The target is a bacterial nucleotidyl transferase of the AbiEii/AbiGii toxin family.

Target sequence: MPELRFGEILRVLTDHEVRFVVIGAIAAIAQGYPLTTQDIDITPARDPDNLERLAAALQELEARLRVPADEQGVEFPIDAQMLGNADMWTLRTPYGDLDVSYVPSGTGGYADLRRDARTETIEGVEVFIASLADIIRSKEAAGRVKDQAQLPALRRTLELLRERERRAQE

Starting minibinder: NKLLEKAKKKAYEKIKKREGKKVADYYSDNLDGFAEGLIKMAKKKKVKFTKKELERFFSAFAENLIQQYREDGKIKEEVEKQ

A model of the two together, with the target as the first chain:
Amino acid sequence: MPELRFGEILRVLTDHEVRFVVIGAIAAIAQGYPLTTQDIDITPARDPDNLERLAAALQELEARLRVPADEQGVEFPIDAQMLGNADMWTLRTPYGDLDVSYVPSGTGGYADLRRDARTETIEGVEVFIASLADIIRSKEAAGRVKDQAQLPALRRTLELLRERERRAQE
Amino acid sequence: NKLLEKAKKKAYEKIKKREGKKVADYYSDNLDGFAEGLIKMAKKKKVKFTKKELERFFSAFAENLIQQYREDGKIKEEVEKQ
Repeated sequence: MPELRFGEILRVLTDHEVRFVVIGAIAAIAQGYPLTTQDIDITPARDPDNLERLAAALQELEARLRVPADEQGVEFPIDAQMLGNADMWTLRTPYGDLDVSYVPSGTGGYADLRRDARTETIEGVEVFIASLADIIRSKEAAGRVKDQAQLPALRRTLELLRERERRAQE
Repeated sequence: NKLLEKAKKKAYEKIKKREGKKVADYYSDNLDGFAEGLIKMAKKKKVKFTKKELERFFSAFAENLIQQYREDGKIKEEVEKQ
């Protein structure tokens, strides 16, 4: 039984050469945030070529629209232009849930998040993850109660990461 | 396409009934974009979607949008500004 199912999502996205940054809980966990999750959030680049790659990856993943009334999700014809015509997509795959957000709150999207993104290996897949500073910036801008509750632990995690990096330079 | 516009209208009315006119208007562009995607897909694959398929696609998309609205405080703030 596979331990983490979202690794297949990352593998398919990477195999199709989708340009994306992993955001949200997975990105924070990879940088020391003390939590577990099986959901994945990404910010892909929104140019036409990348949307074609994303559409092909989502088709291979058999992605469906996530809706309350249908545990399996609802099949829809996945198209690159369609994917680019909404800012956010909440999807379900056989490997777990995938959220696509092109412009997370407080960010300028892929180009913005990519500048300080870190390279990490997650489930054997090399991916870019959003920096803790950018995750914190986005959650501050979002203003949701659940995001505000996470900020103290995220800020502590960032402090510990920076201290570790300073010690390594000494 | 008359069937597609009818399905889109039903999706709009579903959002309106569930969350009100301001929310449905906020997502009107997303419904238009979804419709444009379906039209291009149908031409590219040389298929015609049935009435039942179109209604199912649009109903599911509307549910997805309603859920996004309910979970995102930033969207709620933007709707209030309309």

Every structure here is computed, and every effect on binding is judged from the predicted interface rather than measured.

## Mutant 1: M41R

We begin with M41R, in the binder's second helix, and it is predicted to strengthen binding. Methionine lies against the target's Pro77, Ile78 and Asp79, whereas arginine keeps only Pro77. Next door, binder Lys40 lets go of target Gln81. So the contacts don't explain the gain, but this mutant becomes the parent, the design we build on.

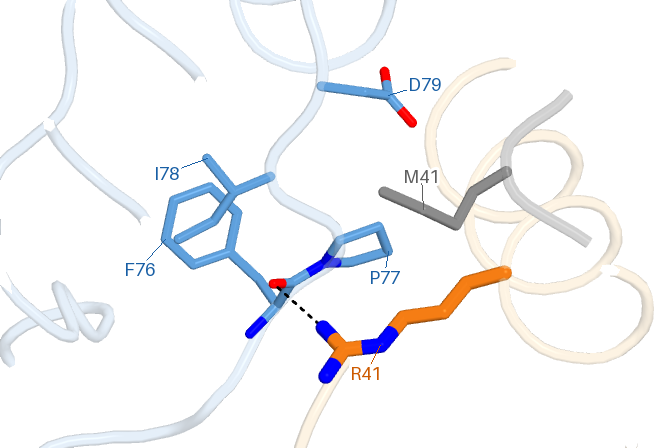
M41R, with the old side chain in gray, the new one in orange and target residues Phe76 through Asp79 in blue. Throughout, dashed lines are the polar contacts of just the one model drawn; the description keeps to bonds found in a majority of the models.

## Mutant 2: L38S and F61W

With L38S and F61W together, predicted binding is much weaker. Leucine rests on target Pro77, which the small, polar serine hardly reaches. In the third helix, tryptophan keeps phenylalanine's contact with target Trp89 and adds Leu65 and Ala86, but binder Glu63 and Gln68 lose contacts. The cost could come from lost hydrophobic packing, an oversized ring, or both. We keep the parent.

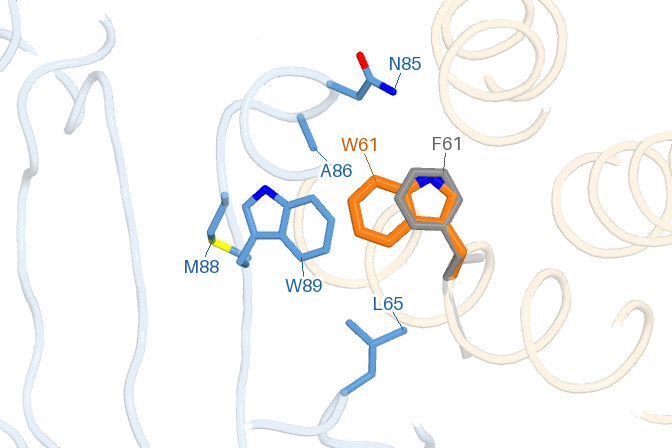
F61W among target residues Leu65, Ala86 and Trp89.

## Mutant 3: Q67L and R70W

Next come Q67L and R70W, which are predicted to weaken binding. Neither original residue holds steadily to the target. Leucine now meets target Arg66 and Pro68, tryptophan finds no lasting partner, and salt bridges appear elsewhere. Those added contacts don't account for the loss, and neither change is kept.

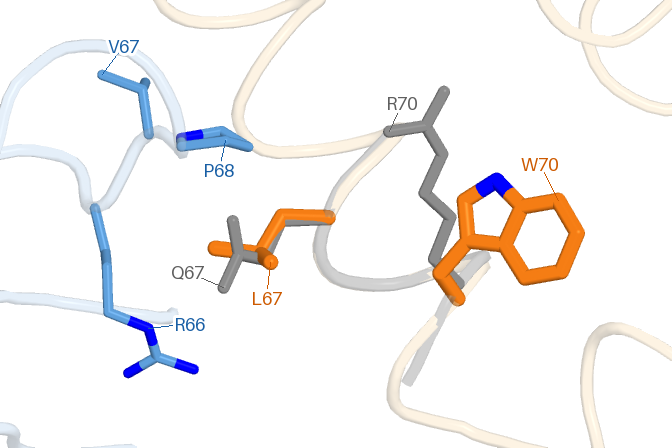
Q67L and R70W, with the old binder laid onto the new pose and target Arg66, Val67 and Pro68 drawn.

## Mutant 4: F34W and A60F

F34W with A60F makes predicted binding far weaker. In the parent, Phe34 nestles against target Phe76 and Met82, and Ala60 against target Leu65 and Val74. The mutant cannot be placed reliably on the target, so we have no new contacts to read. Both changes add bulk where the surfaces already meet, which suggests crowding. The parent stays.

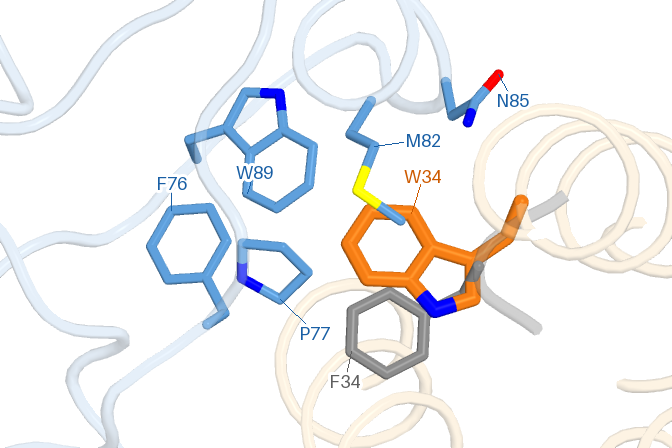
F34W with target residues Phe76, Pro77, Met82 and Trp89.

## Mutant 5: N30H and N64H

Now we take N30H and N64H, and predicted binding is weaker. Binder position 30 goes from grazing target Asn85 to hydrogen bonding with its backbone. Binder Asn64 bonds to both the backbone and side chain of target Thr90. Histidine keeps the side-chain bond and touches target Leu65 and Trp89, but its backbone partner is Met88 instead. Losing the Thr90 backbone may be what hurts, though we can't separate the changes. Both are dropped.

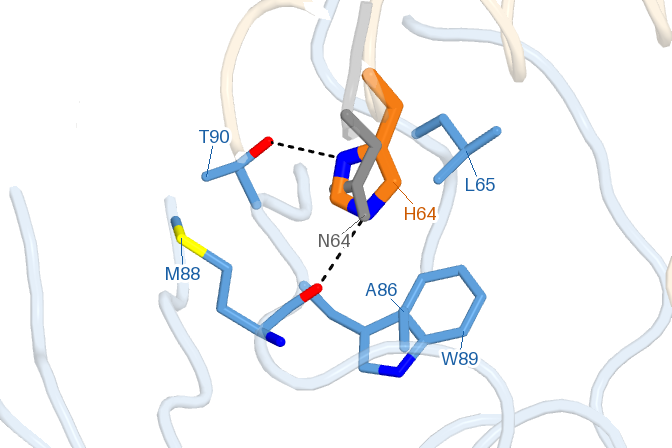
N64H beside target Leu65, Met88, Trp89 and Thr90.

## Mutant 6: Q67R and Q68E

The pair Q67R and Q68E is predicted to strengthen binding greatly. Where binder Gln67 has no stable partner, arginine lays its long side chain across target Met88 and Thr90. Binder Gln68 already touches target Met88 and hydrogen bonds to its backbone, and glutamate extends both kinds of contact to Asp87.

Notice that this puts two acids close together. A carboxylate is a good acceptor for backbone NH groups, which may offset the repulsion. The credit belongs to the pair, and both join Arg41 in the new parent.

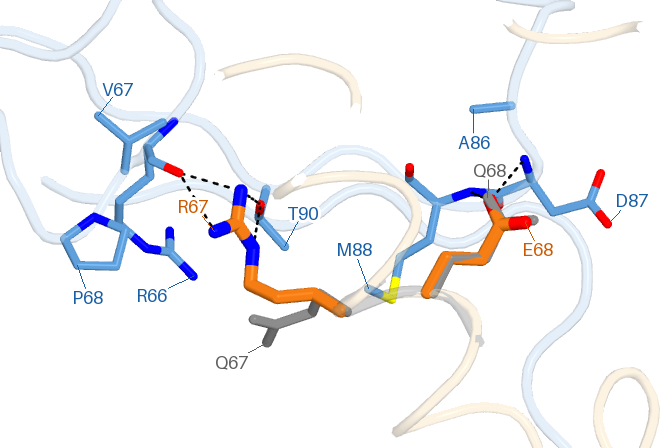
Q67R and Q68E with target Arg66, Asp87, Met88 and Thr90.

## Mutant 7: N64M and E71D

Predicted binding weakens sharply with N64M and E71D. In this parent, Asn64 hydrogen bonds to the backbone of target Met88 and Thr90, and to the Thr90 side chain. Methionine offers only packing, against target Met88 and Trp89. Meanwhile, shortening binder Glu71 trades its Met88 contact and its salt bridge to target Arg144 for a hydrogen bond from the binder's backbone. Either loss could matter, and we stay with the parent.

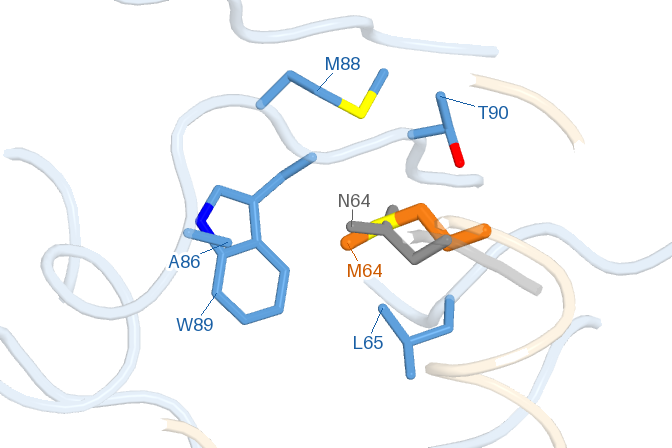
N64M facing target Leu65, Met88, Trp89 and Thr90.

## Mutant 8: N30R and E68Q

N30R and E68Q leave predicted binding about the same. Binder position 30 still bonds to target Asn85 through its own backbone, with arginine packing there in place of asparagine's side-chain bond. Glutamine at 68 keeps glutamate's hydrogen bonds to the backbone of target Asp87 and Met88. That suggests the bonds matter more than the charge, and hints that binder Arg67 contributes much of mutant 6's gain. The parent is unchanged.

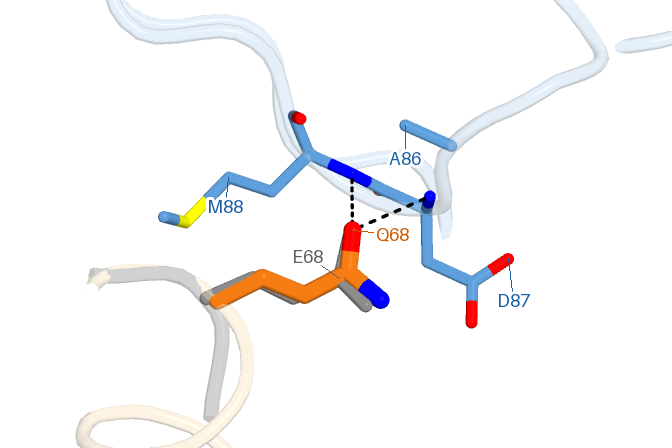
E68Q next to target Ala86, Asp87 and Met88.

## Mutant 9: F57I and E71Q

When we combine F57I and E71Q, predicted binding holds roughly level. Phenylalanine leans on target Val74 and Glu75, which isoleucine only brushes. Glutamine stays against target Met88 and replaces the salt bridge to Arg144 with a hydrogen bond. Apparently neither the ring nor the charge is essential, but with no clear gain we carry neither change forward.

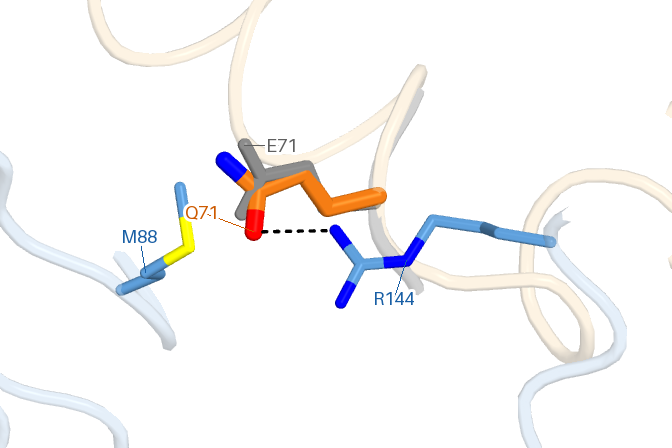
E71Q with target Met88 and Arg144.

## Mutant 10: E68Y

On its own, E68Y is predicted to weaken binding severely. Tyrosine still touches target Met88, but the hydrogen bonds to the backbone of Asp87 and Met88 are gone. The binder shifts, and its Glu71 loses both target Met88 and Arg144. A bulky ring probably cannot put an acceptor where glutamate or glutamine does, so we keep Glu68.

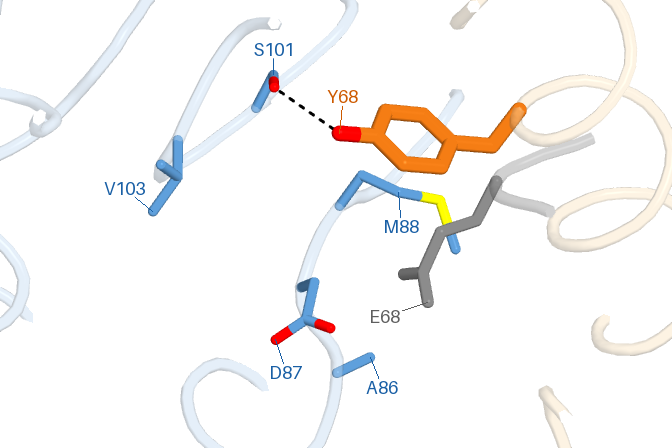
E68Y among target Asp87, Met88, Ser101 and Val103.

## Mutant 11: N64L and D72N

Here we have N64L and D72N, and much weaker predicted binding. Leucine is close to asparagine in size, yet its side chain cannot hydrogen bond, and it retains only the contact with target Trp89. D72N takes a negative charge away from target Asp87, which we might expect to help. Suspicion therefore falls on the missing bonds to the target's strand at Met88 and Thr90. The parent stands.

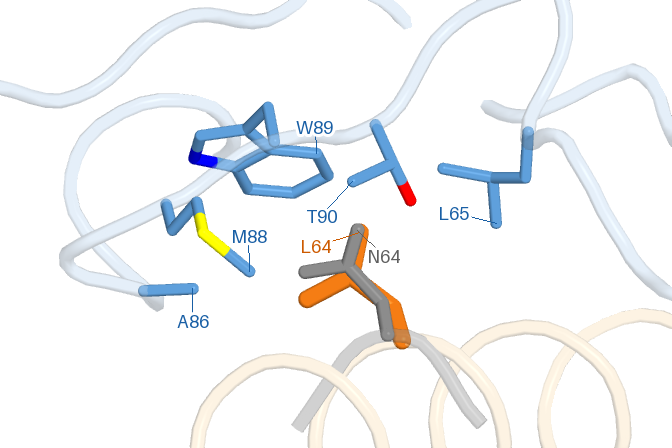
N64L alongside target Met88, Trp89 and Thr90.

## Mutant 12: N30W and N64A

Together, N30W and N64A are predicted to weaken binding a great deal. The parent's asparagines bond to target Asn85 and to the strand around Thr90, but the mutant has no trustworthy docked position to compare. Alanine cannot supply the strand bonds, and tryptophan may be hard to accommodate. We set both aside.

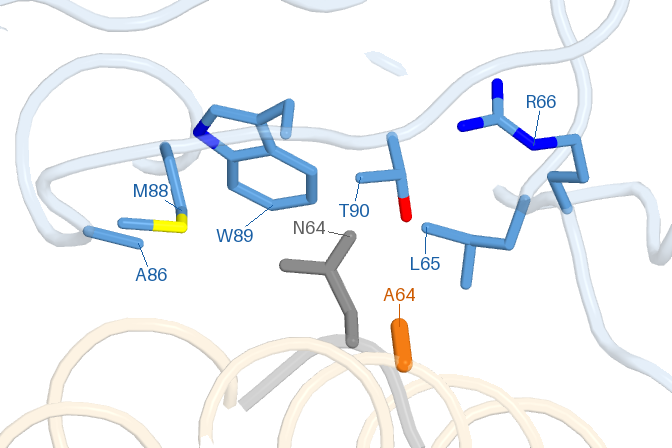
N64A with target Leu65, Met88, Trp89 and Thr90.

## Mutant 13: E68R

The single change E68R gives far weaker predicted binding. You might expect a positive charge to suit target Asp87, but no salt bridge forms. Arginine merely rests on target Met88, without glutamate's bonds to the backbone. Its side chain is a hydrogen bond donor, and this site seems to need a well-placed acceptor. Glu68 stays.

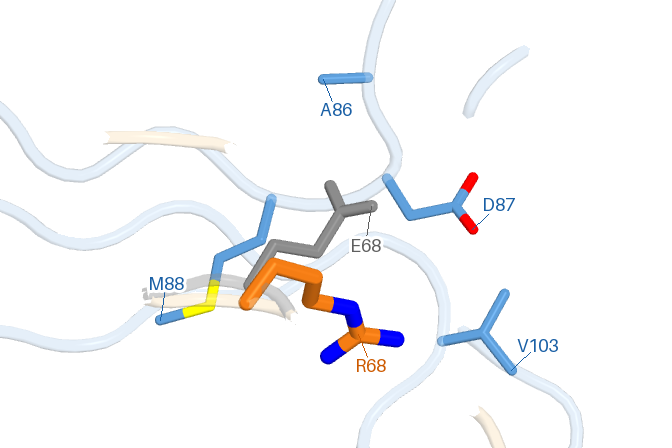
E68R near target Asp87, Met88 and Val103.

## Mutant 14: N30D and N64Q

For N30D with N64Q, predicted binding is much weaker. Aspartate loses the hydrogen bonds to target Asn85. Glutamine still reaches the backbone of target Met88 and Thr90, but gives up Leu65 and the Thr90 side chain, while binder Glu68 loses its grip on target Asp87. Perhaps the extra methylene nudges the helix out of register, although the aspartate may share the blame. Some packing appears elsewhere, but we retain the parent.

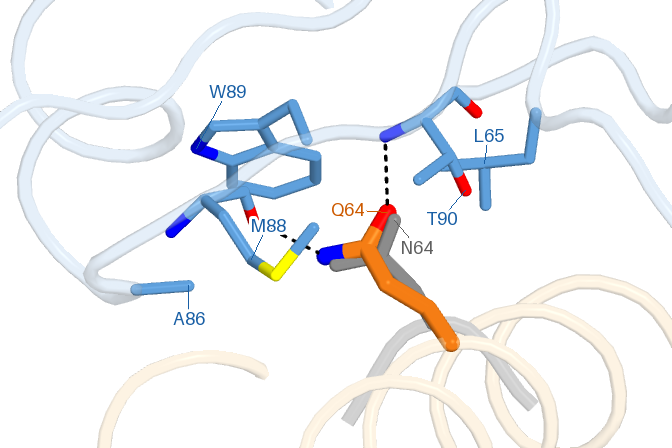
N64Q beside target Leu65, Met88, Trp89 and Thr90.

## Mutant 15: R56E

Reversing a charge with R56E is predicted to weaken binding. Binder Arg56 sits near the like charge of target Arg64, but it also makes a salt bridge to target Asp70 and a hydrogen bond to the backbone of Gly73. Glutamate keeps only the packing against target Val74. The lost attractions seem to outweigh the relief from repulsion, so arginine remains.

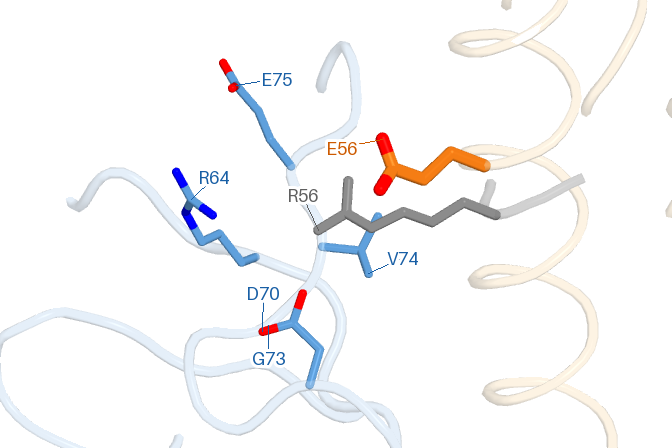
R56E with target Arg64, Asp70, Gly73 and Val74.

## Mutant 16: F61K

With F61K, predicted binding becomes far weaker. Phenylalanine sits against target Trp89, whereas lysine loses that contact and only skims Leu65 and Met88. Binder Glu68 also loses its bond to the target's Met88 backbone. A flexible, charged side chain is probably a poor match for this hydrophobic patch, and we keep the ring.

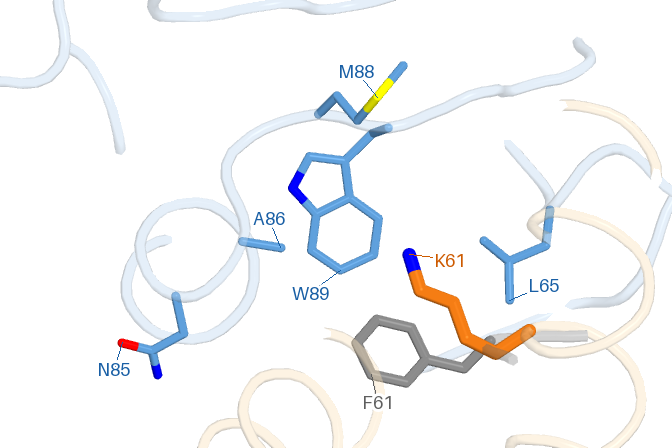
F61K among target Leu65, Met88 and Trp89.

## Mutant 17: K40R

Back in the second helix, K40R is predicted to strengthen binding. Lysine makes a hydrogen bond to target Gln81. Arginine keeps it, packs against that same residue and adds a salt bridge to target Asp79, while binder Arg41 now pairs with target Glu75. The charge hasn't changed, so the likely advantage is the reach and breadth of the guanidinium group. This becomes the parent.

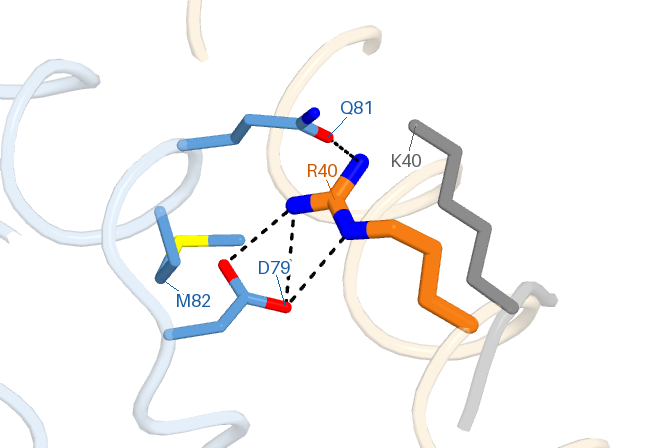
K40R with target Asp79, Gln81 and Met82.

## Mutant 18: A60I and R67M

A60I and R67M together make predicted binding much weaker. Isoleucine keeps alanine's contacts with target Leu65 and Val74 and adds Val67, but binder Phe34 and Phe57 each lose some packing. Methionine holds only target Met88, giving up arginine's hydrogen bonds to Thr90 and the Arg66 backbone. Crowding, lost polar contacts or both may be responsible, and the parent stays.

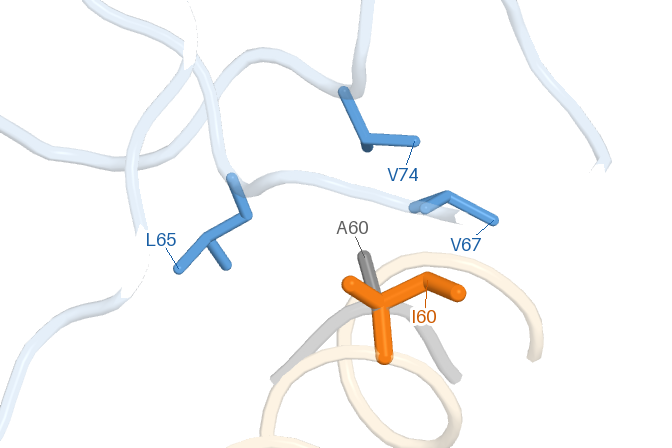
A60I facing target Leu65, Val67 and Val74.

## What this target wants

The best design overall is mutant 17, which carries K40R, M41R, Q67R and Q68E. Its modelled interface is confident, and its predicted binding is far stronger than that of the starting design.

Final sequence: NKLLEKAKKKAYEKIKKREGKKVADYYSDNLDGFAEGLIRRAKKKKVKFTKKELERFFSAFAENLIREYREDGKIKEEVEKQ

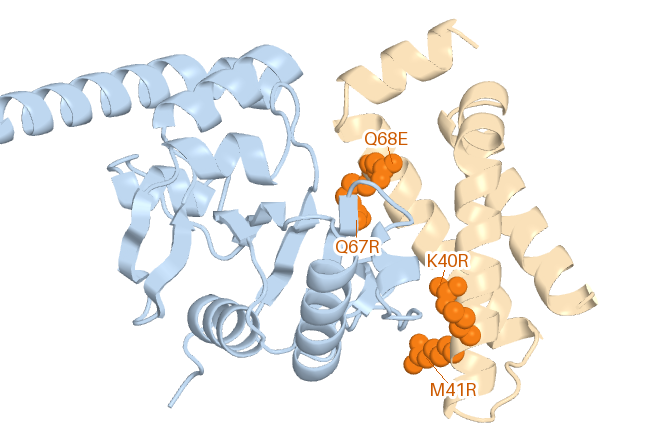
The final complex, with the target in pale blue, the binder in pale orange and the side chains changed by K40R, M41R, Q67R and Q68E as orange spheres.

Above all, the predictions favor precise hydrogen bonding to the target's backbone from Asp87 to Thr90. On the binder, that means glutamate or glutamine at 68, rather than tyrosine or arginine. It also appears to mean asparagine at 64: every mutant replacing it fares worse, though each carries a second change. Arginine at 67 seems to complete the patch by both packing and bonding.

Around that center, the predictions favor arginines at binder positions 40, 41 and 56, facing the target's acidic Asp79, Glu75 and Asp70. They also favor phenylalanine at 61 against target Trp89, and paired changes support keeping the binder's hydrophobic Phe34 and Leu38 and its small Ala60. Binder positions 57 and 71 look more forgiving, at least of isoleucine and glutamine.

What we should avoid, by these predictions, is extra bulk where the surfaces already meet, a charge in the hydrophobic patch, and any charge reversal that relieves an apparent repulsion at the cost of a well-placed hydrogen bond.